Biochemist: The target is the universal stress protein UspA from Pseudonocardiaceae. Where does the binder sit on it?

Structural biologist: Along an exposed, largely hydrophobic strand, reaching into the neighbouring loops and a helix. Structures and binding effects alike come from evaluating modelled interfaces, and none is measured.

Biochemist: The target sequence is MDETIVVGVDGSPVSRTALHWAVEEAKLRGCAVEAVLAWHVDYAMVIGPMSATIAAGMDRDKLREDHRRLLEDMAAEAGPEVRAVLAEGDARDVLAKASEHATLLVVGSRGAGPVREVLLGSVSSYCVHHASCPVVVVRDPKPEHVEPKPVITPGPLL

Our 72-residue starting minibinder is GTIRIYSSDEPGIPILEAPYDEKEESLLVIIMSYRDKNHYIELLDKNGRLVKRVPVYAKKDELNEFWVEVNQ

Folding the sequences together gives this model.
């Protein structure tokens, strides 16, 4: 019986932490690990009307290959037994669907987008609400805090 | 100059990176997006310095047209 832990990755440090956590958890459970990177197809075109210049969309094959390379690098860092899965689509939809065959879905609390001081990013929040299996949200460790609480006067006055 | 277009979901990988003629007064950017979301249009000068960064909102499965002024 092959049970699988699915891990959503996007190249961010927290997603790398999530993948390493999942590998350790899979060792304890005797499970397989799938690292899933979602990529999407947007197209753009730029027209310079004075020059009659047209530049059109990124080479779809190159975009796919760039994401594949990132995924394979992350999987190799985590271990030889991590199965790399590249999927086209919105990460939220991809991971929720992947949860249908997973014993556990593991995601980082935030993605590769702009860094925010929030508990959950859009992908992790979506997975918590829509996944078909238990979800583990892995948080980045906080920087070490040198001084817990200084002994300082309570306030200037009063 | 160089124009770059990013999805808000993947700020490190441009959808399109292409040269543009700095003599253009404006550029027409057309985006087809797989989801309602923001994109960013960046103009860089000939030295690679960021001149302009324009957030734009694209609707799913439409030809979204944005005019970007080059010299402003």
């Amino acid at each position: 019986m092959d049970e699988t832990i699915v891990v959503g990755v996007d190249g961010s440090p927290v997603s790398r932490t999530a993948l390493h956590w999942a590998v350790e958890e899979a060792k304890l459970r005797g499970c397989a690990v799938e690292a899933v990177l979602a990529w999407h197809v947007d197209y753009a075109m730029v027209i310079g009307p004075m020059s009659a210049t047209i530049a059109a969309g990124m080479d779809r094959d190159k975009l796919r290959e760039d994401h594949r390379r990132l995924l394979e690098d992350m999987a190799a860092e985590a271990g030889p037994e991590v199965r790399a899965v590249l999927a086209e689509g919105d990460a939220r939809d991809v991971l929720a669907k992947a949860s249908e065959h997973a014993t556990l879905l593991v995601v980082g609390s935030r993605g590769a987008g702009p860094v925010r001081e929030v508990l959950l990013g859009s992908v992790s929040s979506y997975c918590v609400h829509h996944a078909s299996c238990p979800v583990v949200v892995v948080r980045d460790p906080k920087p070490e805090h040198v001084e817990p609480k200084p002994v300082i006067t309570p306030g200037p006055l009063l | 100059g160089t124009i770059r277009i990013y999805s808000s979901d993947e700020p490190g990988i441009p959808i399109l990176e292409a040269p543009y003629d700095e003599k253009e007064e404006s550029l027409l950017v057309i985006i087809m997006s797989y989801r309602d979301k923001n994109h960013y249009i960046e103009l860089l000068d000939k030295n690679g310095r960021l001149v302009k960064r324009v957030p734009v909102y694209a609707k799913k499965d439409e030809l979204n047209e944005f005019w970007v002024e080059v010299n402003q």

What holds them together?

Structural biologist: In the model, binder Leu28, Ile30 and Met32 pair backbone to backbone with target Ile47, Met45 and Tyr43. Binder Leu16 packs against that strand, while binder loops meet the target's His40, Asp42, His67 and Asp90. Each design mutates the best binder so far, which we call the parent.

Biochemist: Binder Arg35, in a loop, forms salt bridges with target Asp90 and Asp93 but lies against the like-charged Arg92. Would R35Y bind more weakly or more strongly?

Structural biologist: Probably neither; they are predicted to be roughly equal. Tyr35 packs on target His40, which also gains a hydrogen bond from binder Lys37. Those contacts and the relieved repulsion may just offset the lost salt bridges. We keep the parent.

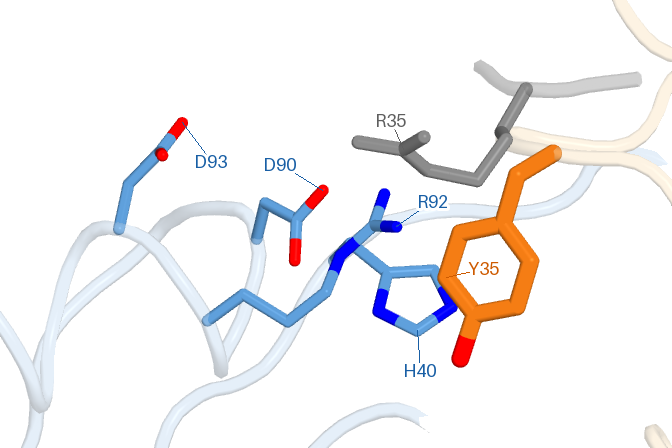
R35Y near target His40, Asp90, Arg92 and Asp93, with the old side chain gray, the new one orange and target residues blue. In every panel, a dashed line is a polar contact in that particular model; the text follows the consensus of the predictions, so the two can differ.

Biochemist: Binder Leu28 pairs with target Ile47 and packs against it. How would you describe the impact of L28V?

Structural biologist: Negligible, most likely, so it is not kept. Valine loses the packing but retains the backbone hydrogen bonding, which may be what matters here.

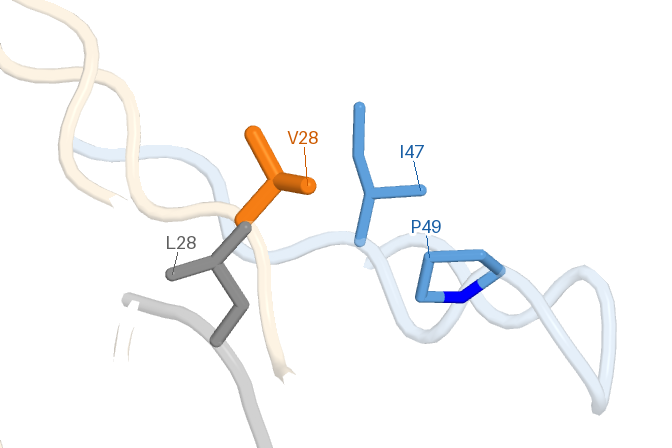
L28V beside target Ile47 and Pro49.

Biochemist: Binder Ile15, on a strand, rests on target Asp42 and hydrogen-bonds to the Met58 backbone. Does I15M make a weaker binder?

Structural biologist: Not weaker, just equivalent in the prediction. Methionine spreads across target Asp42, Tyr43 and Ala44, but the Met58 bond goes, as do the contacts of binder Glu10 and Ile13 with target His67. It looks like an even trade, and the parent stays.

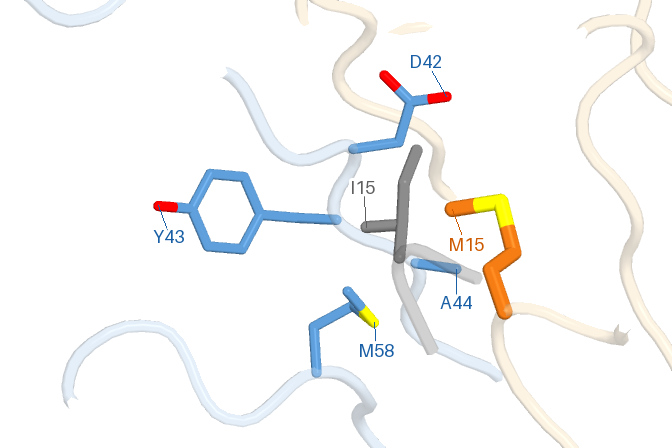
I15M with target Asp42, Tyr43, Ala44 and Met58.

Biochemist: Would I15L, replacing that same isoleucine, be weaker or stronger?

Structural biologist: Roughly equal, most likely, and it is set aside. Leucine packs on target Asp42 and Ala44, with the same losses at Met58 and His67. The position seems to accept several similarly sized hydrophobic side chains.

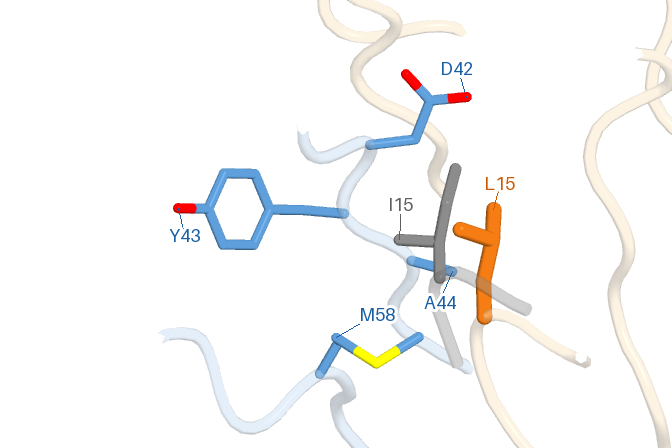
I15L with target Asp42, Tyr43, Ala44 and Met58.

Biochemist: Binder Glu10, in a loop, touches target His40 and hydrogen-bonds to His67. What is the impact of E10R?

Structural biologist: Strongly positive, by the prediction, and this design becomes the parent. Arg10 still packs on target His67 and now hydrogen-bonds to the backbone of Ala38. Its long side chain can donate to a carbonyl, as glutamate cannot, and a positive charge probably suits this acidic neighbourhood. Meanwhile, binder Arg35 stops packing on target Asp90.

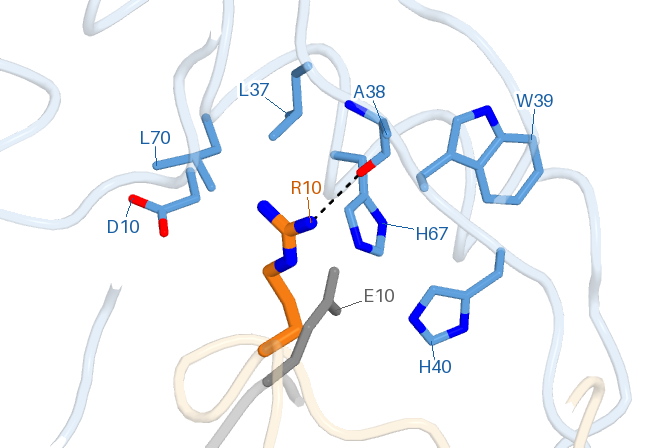
E10R among target Asp10, Ala38, His40 and His67.

Biochemist: Binder Val29, in the pairing strand, only grazes target Met45 and Val46. Does V29R weaken binding?

Structural biologist: Yes, it is predicted to be far weaker, and is dropped. No reliable bound arrangement emerges, so there are no new contacts to read. A long, charged side chain may disrupt the binder's own packing or the hydrophobic strand pairing.

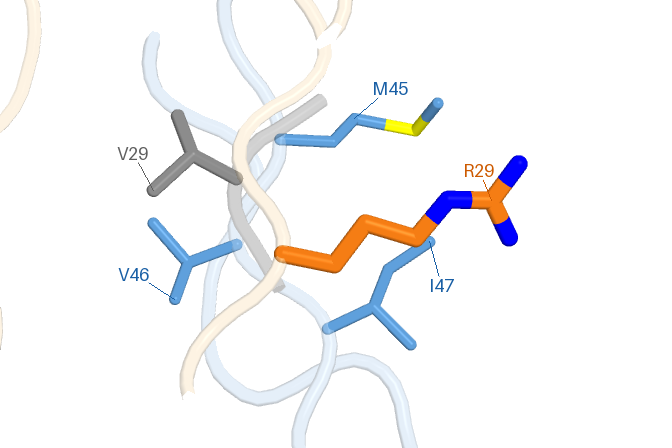
V29R beside target Met45, Val46 and Ile47.

Biochemist: Next door, binder Ile30 pairs with the backbone of target Met45. Is I30L weaker or stronger?

Structural biologist: Probably neither, so the parent stands. Leucine preserves the pairing and packs on Met45. Either isomer apparently serves, provided the backbone stays in register.

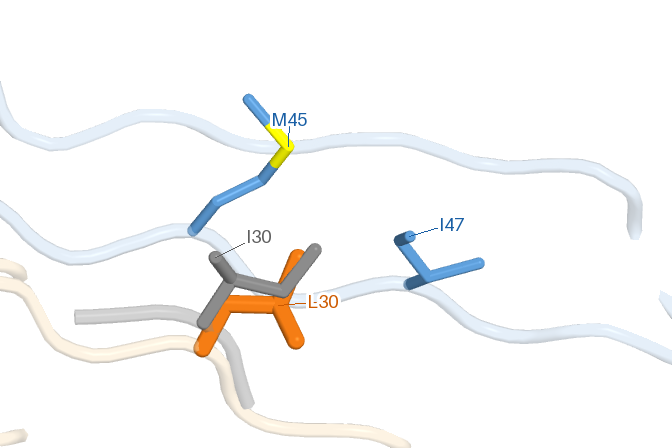
I30L beside target Met45 and Ile47.

Biochemist: Binder Leu27, on the same strand, lightly brushes target Val46, Ile47 and Gly48. How would you describe the effect of L27V?

Structural biologist: Negative, most likely, and we leave it behind. Valine still skims target Val46 and Ile47, but binder Glu24 shifts toward Pro49, losing its packing on Gly48 and Met50 and its hydrogen bond to the Met50 backbone. Leucine may help position that end of the interface.

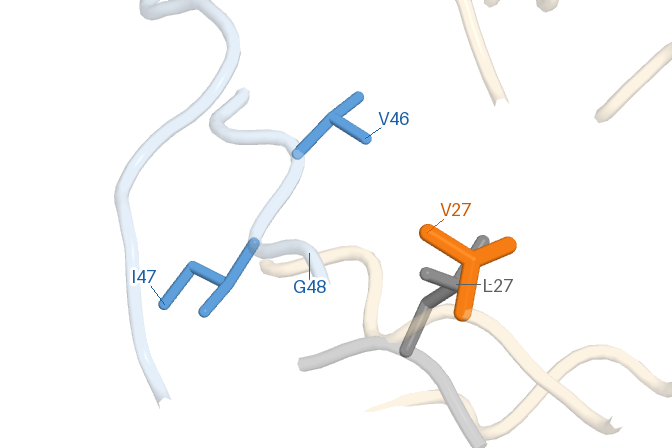
L27V near target Val46, Ile47 and Gly48.

Biochemist: Binder Leu16, on a strand, covers target Ala44, Met45, Val46, Ala56 and Gly57. Is L16D a weaker binder?

Structural biologist: Yes, much weaker in the prediction, with no dependable pose, and it is discarded. Aspartate would put a charge against a nonpolar patch, probably giving up its surrounding water with little in return.

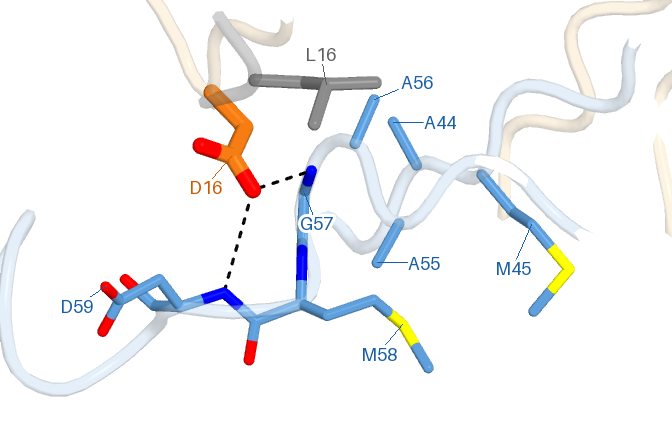
L16D near target Ala44, Met45, Ala56 and Gly57.

Biochemist: Binder Ser7, on a strand, makes only glancing contact with target Asp42. Would S7E weaken or strengthen binding?

Structural biologist: Weaken it, most likely, so Ser7 stays. Glutamate brings negative charge close to Asp42. Binder Ser33 gains a hydrogen bond to that aspartate, but binder Lys37 loses its salt bridge to it. Repulsion is the plausible cause.

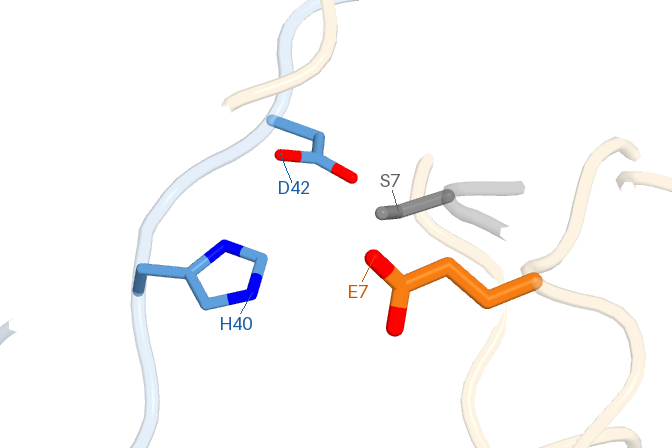
S7E near target His40 and Asp42.

Biochemist: Binder Tyr34, in a loop, packs on target His40, and its backbone hydrogen-bonds to Asp42. What impact does Y34Q have?

Structural biologist: A negligible one is predicted, and the parent is unchanged. Glutamine only skims target His40, Val41 and Asp42. Its neighbours may compensate, since binder Ser33 now hydrogen-bonds to Asp42 and binder Arg35 packs on His40.

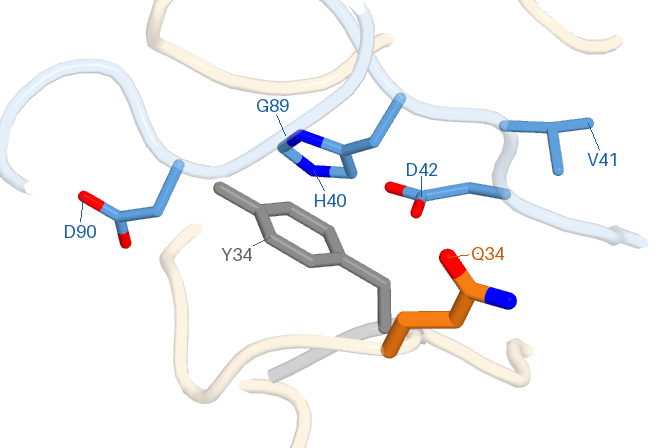
Y34Q with target His40, Val41, Asp42 and Asp90.

Biochemist: In the parent carrying E10R, binder Arg35 has no salt bridges and sits near target Arg92. Does R35Y make this version weaker?

Structural biologist: Not weaker; it is predicted to be stronger, and we carry it forward. Tyr35 packs on target His40, binder Lys37 hydrogen-bonds to His40, and binder Tyr34 reaches target Gly89. Earlier, arginine had salt bridges to give up, whereas here it probably contributes mostly repulsion. A mutation's value can depend on its background.

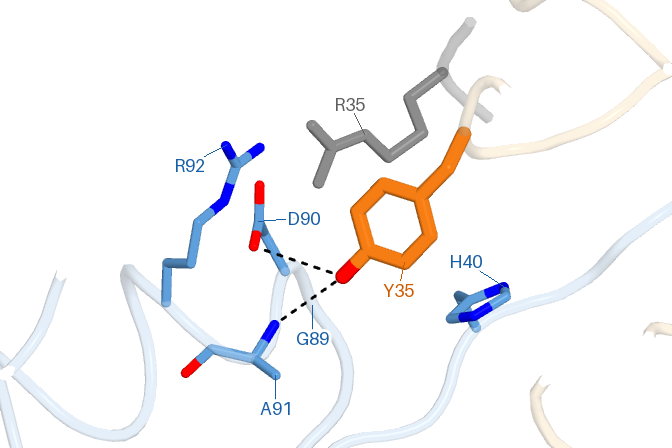
R35Y among target His40, Gly89, Asp90 and Arg92.

Biochemist: Binder His39, on a strand, hydrogen-bonds to target Asp42. Would H39F be weaker or stronger?

Structural biologist: Stronger, most likely, and it joins the parent. Phenylalanine packs on Asp42, and binder Ile15 regains its backbone bond to target Met58. However, binder Ile5 leaves target Ala44, and binder Asp9 loses a hydrogen bond to target His40. The contacts do not clearly explain the gain, though the ring may steady the binder's sheet.

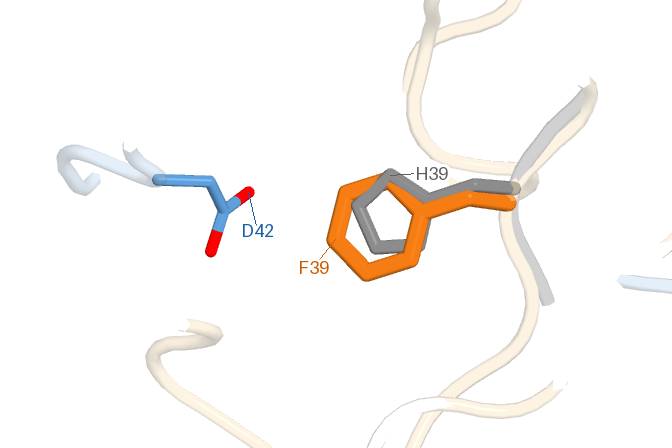
H39F beside target Asp42.

Biochemist: Binder Tyr35 now packs on target His40 and Asp90, hydrogen-bonding to Asp90 and the Ala91 backbone. How would you describe the impact of Y35K?

Structural biologist: Negative, most likely, so it is not adopted. Lysine hardly reaches Asp90, and the bond between binder Ile15 and target Met58 is lost. A flexible positive side chain seems a poor substitute for a ring that both packs and hydrogen-bonds.

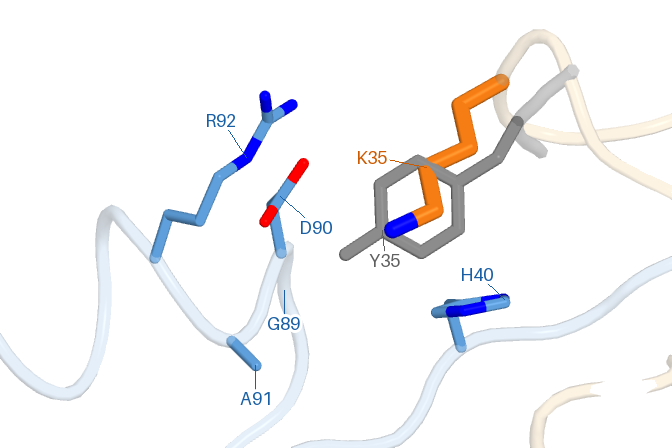
Y35K among target His40, Asp90, Ala91 and Arg92.

Biochemist: Back to binder Leu27 and its light touch on target Val46 through Gly48. Does L27N make a weaker binder?

Structural biologist: Yes, far weaker, as modelled, and leucine stays. Asparagine also brushes target Pro49 and Ile54, but contacts shift widely: binder Leu16 leaves target Val46, Ile13 leaves target Leu70, and Ile15 loses its bond to target Met58. Together with the valine result, this suggests that a full-sized hydrophobic residue here supports the binder's shape.

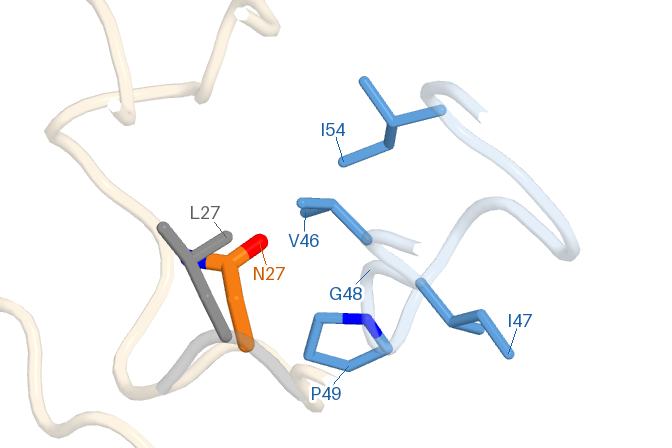
L27N near target Val46, Ile47, Gly48, Pro49 and Ile54.

Biochemist: Y35R would restore the original arginine in place of the binder tyrosine lying on target His40 and Asp90. Weaker or stronger?

Structural biologist: Weaker, most likely, so we retain tyrosine. Arginine again sits near target Arg92 without recovering its early salt bridges. As with lysine, losing the ring's packing and hydrogen bonds probably outweighs the contacts gained elsewhere.

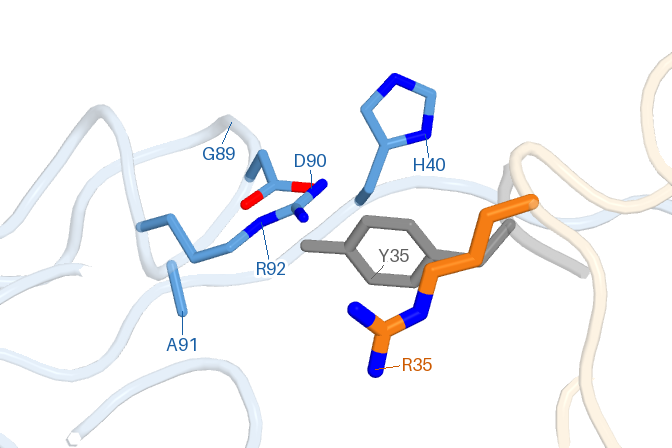
Y35R among target His40, Asp90, Ala91 and Arg92.

Biochemist: Binder Arg10 packs on target Asp10 and His67, with hydrogen bonds to His67 and the Ala38 backbone. What is the effect of R10P?

Structural biologist: Strongly negative, by the prediction, and it is not kept. Proline makes no lasting contact with the target, and binder Tyr34 and Tyr35 lose their hydrogen bonds to target Asp90. It lacks arginine's reach and donor groups, and may also reshape the loop.

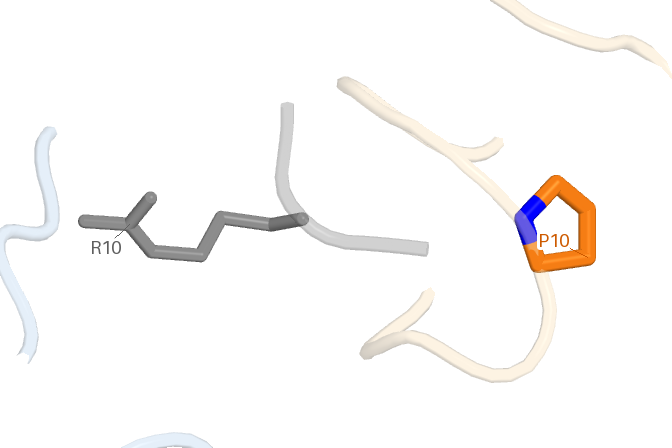
R10P with the old binder overlaid on the new pose, and no target residue close enough to be drawn.

Biochemist: Binder Asp9, in the same loop, is only in marginal contact with target Asp10, His40 and Ala112. Does D9W weaken binding?

Structural biologist: Yes, that is the prediction, so the parent stays. Tryptophan packs on target His40, but binder Tyr34 loses its hold on target Gly89 and the Asp90 backbone, and Tyr35 its bond to target Ala91. The bulky ring may crowd a spot the tyrosines already occupy.

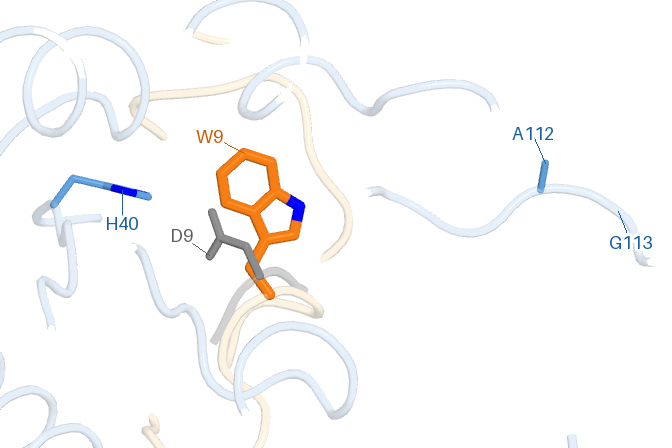
D9W near target His40, Ala112 and Gly113.

Biochemist: Which design comes out best overall?

Structural biologist: The one carrying E10R, R35Y and H39F. It is predicted to bind far better than the starting design, with a confidently modelled interface.

Its sequence is GTIRIYSSDRPGIPILEAPYDEKEESLLVIIMSYYDKNFYIELLDKNGRLVKRVPVYAKKDELNEFWVEVNQ

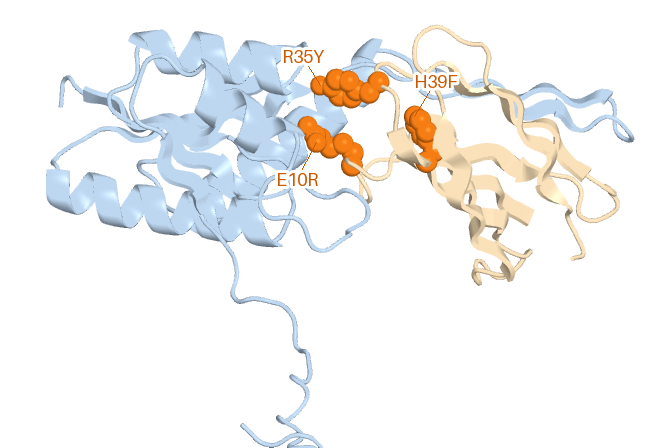
The whole final complex, with the target pale blue, the binder pale orange and the side chains that differ from the start as orange spheres.

Biochemist: So what does this target want from a binder?

Structural biologist: The predictions favor a strand that pairs with target Tyr43, Met45 and Ile47 through binder positions 32, 30 and 28, with leucine at 16 covering the adjacent nonpolar patch. Conservative hydrophobic swaps look acceptable at binder positions 15, 28 and 30, while Leu27 and Val29 appear important despite their faint contacts.

Around that core, they favor arginine at binder position 10, reaching target Ala38 and His67, and in its company tyrosine at 35, against target His40 and Asp90. Beside target Asp42, they prefer phenylalanine to histidine at 39.

They argue against charge at binder positions 16 and 29, a smaller or polar residue at 27, and an acid at 7 near target Asp42. Proline at 10, tryptophan at 9 and a positive side chain in place of Tyr35 are also expected to weaken binding.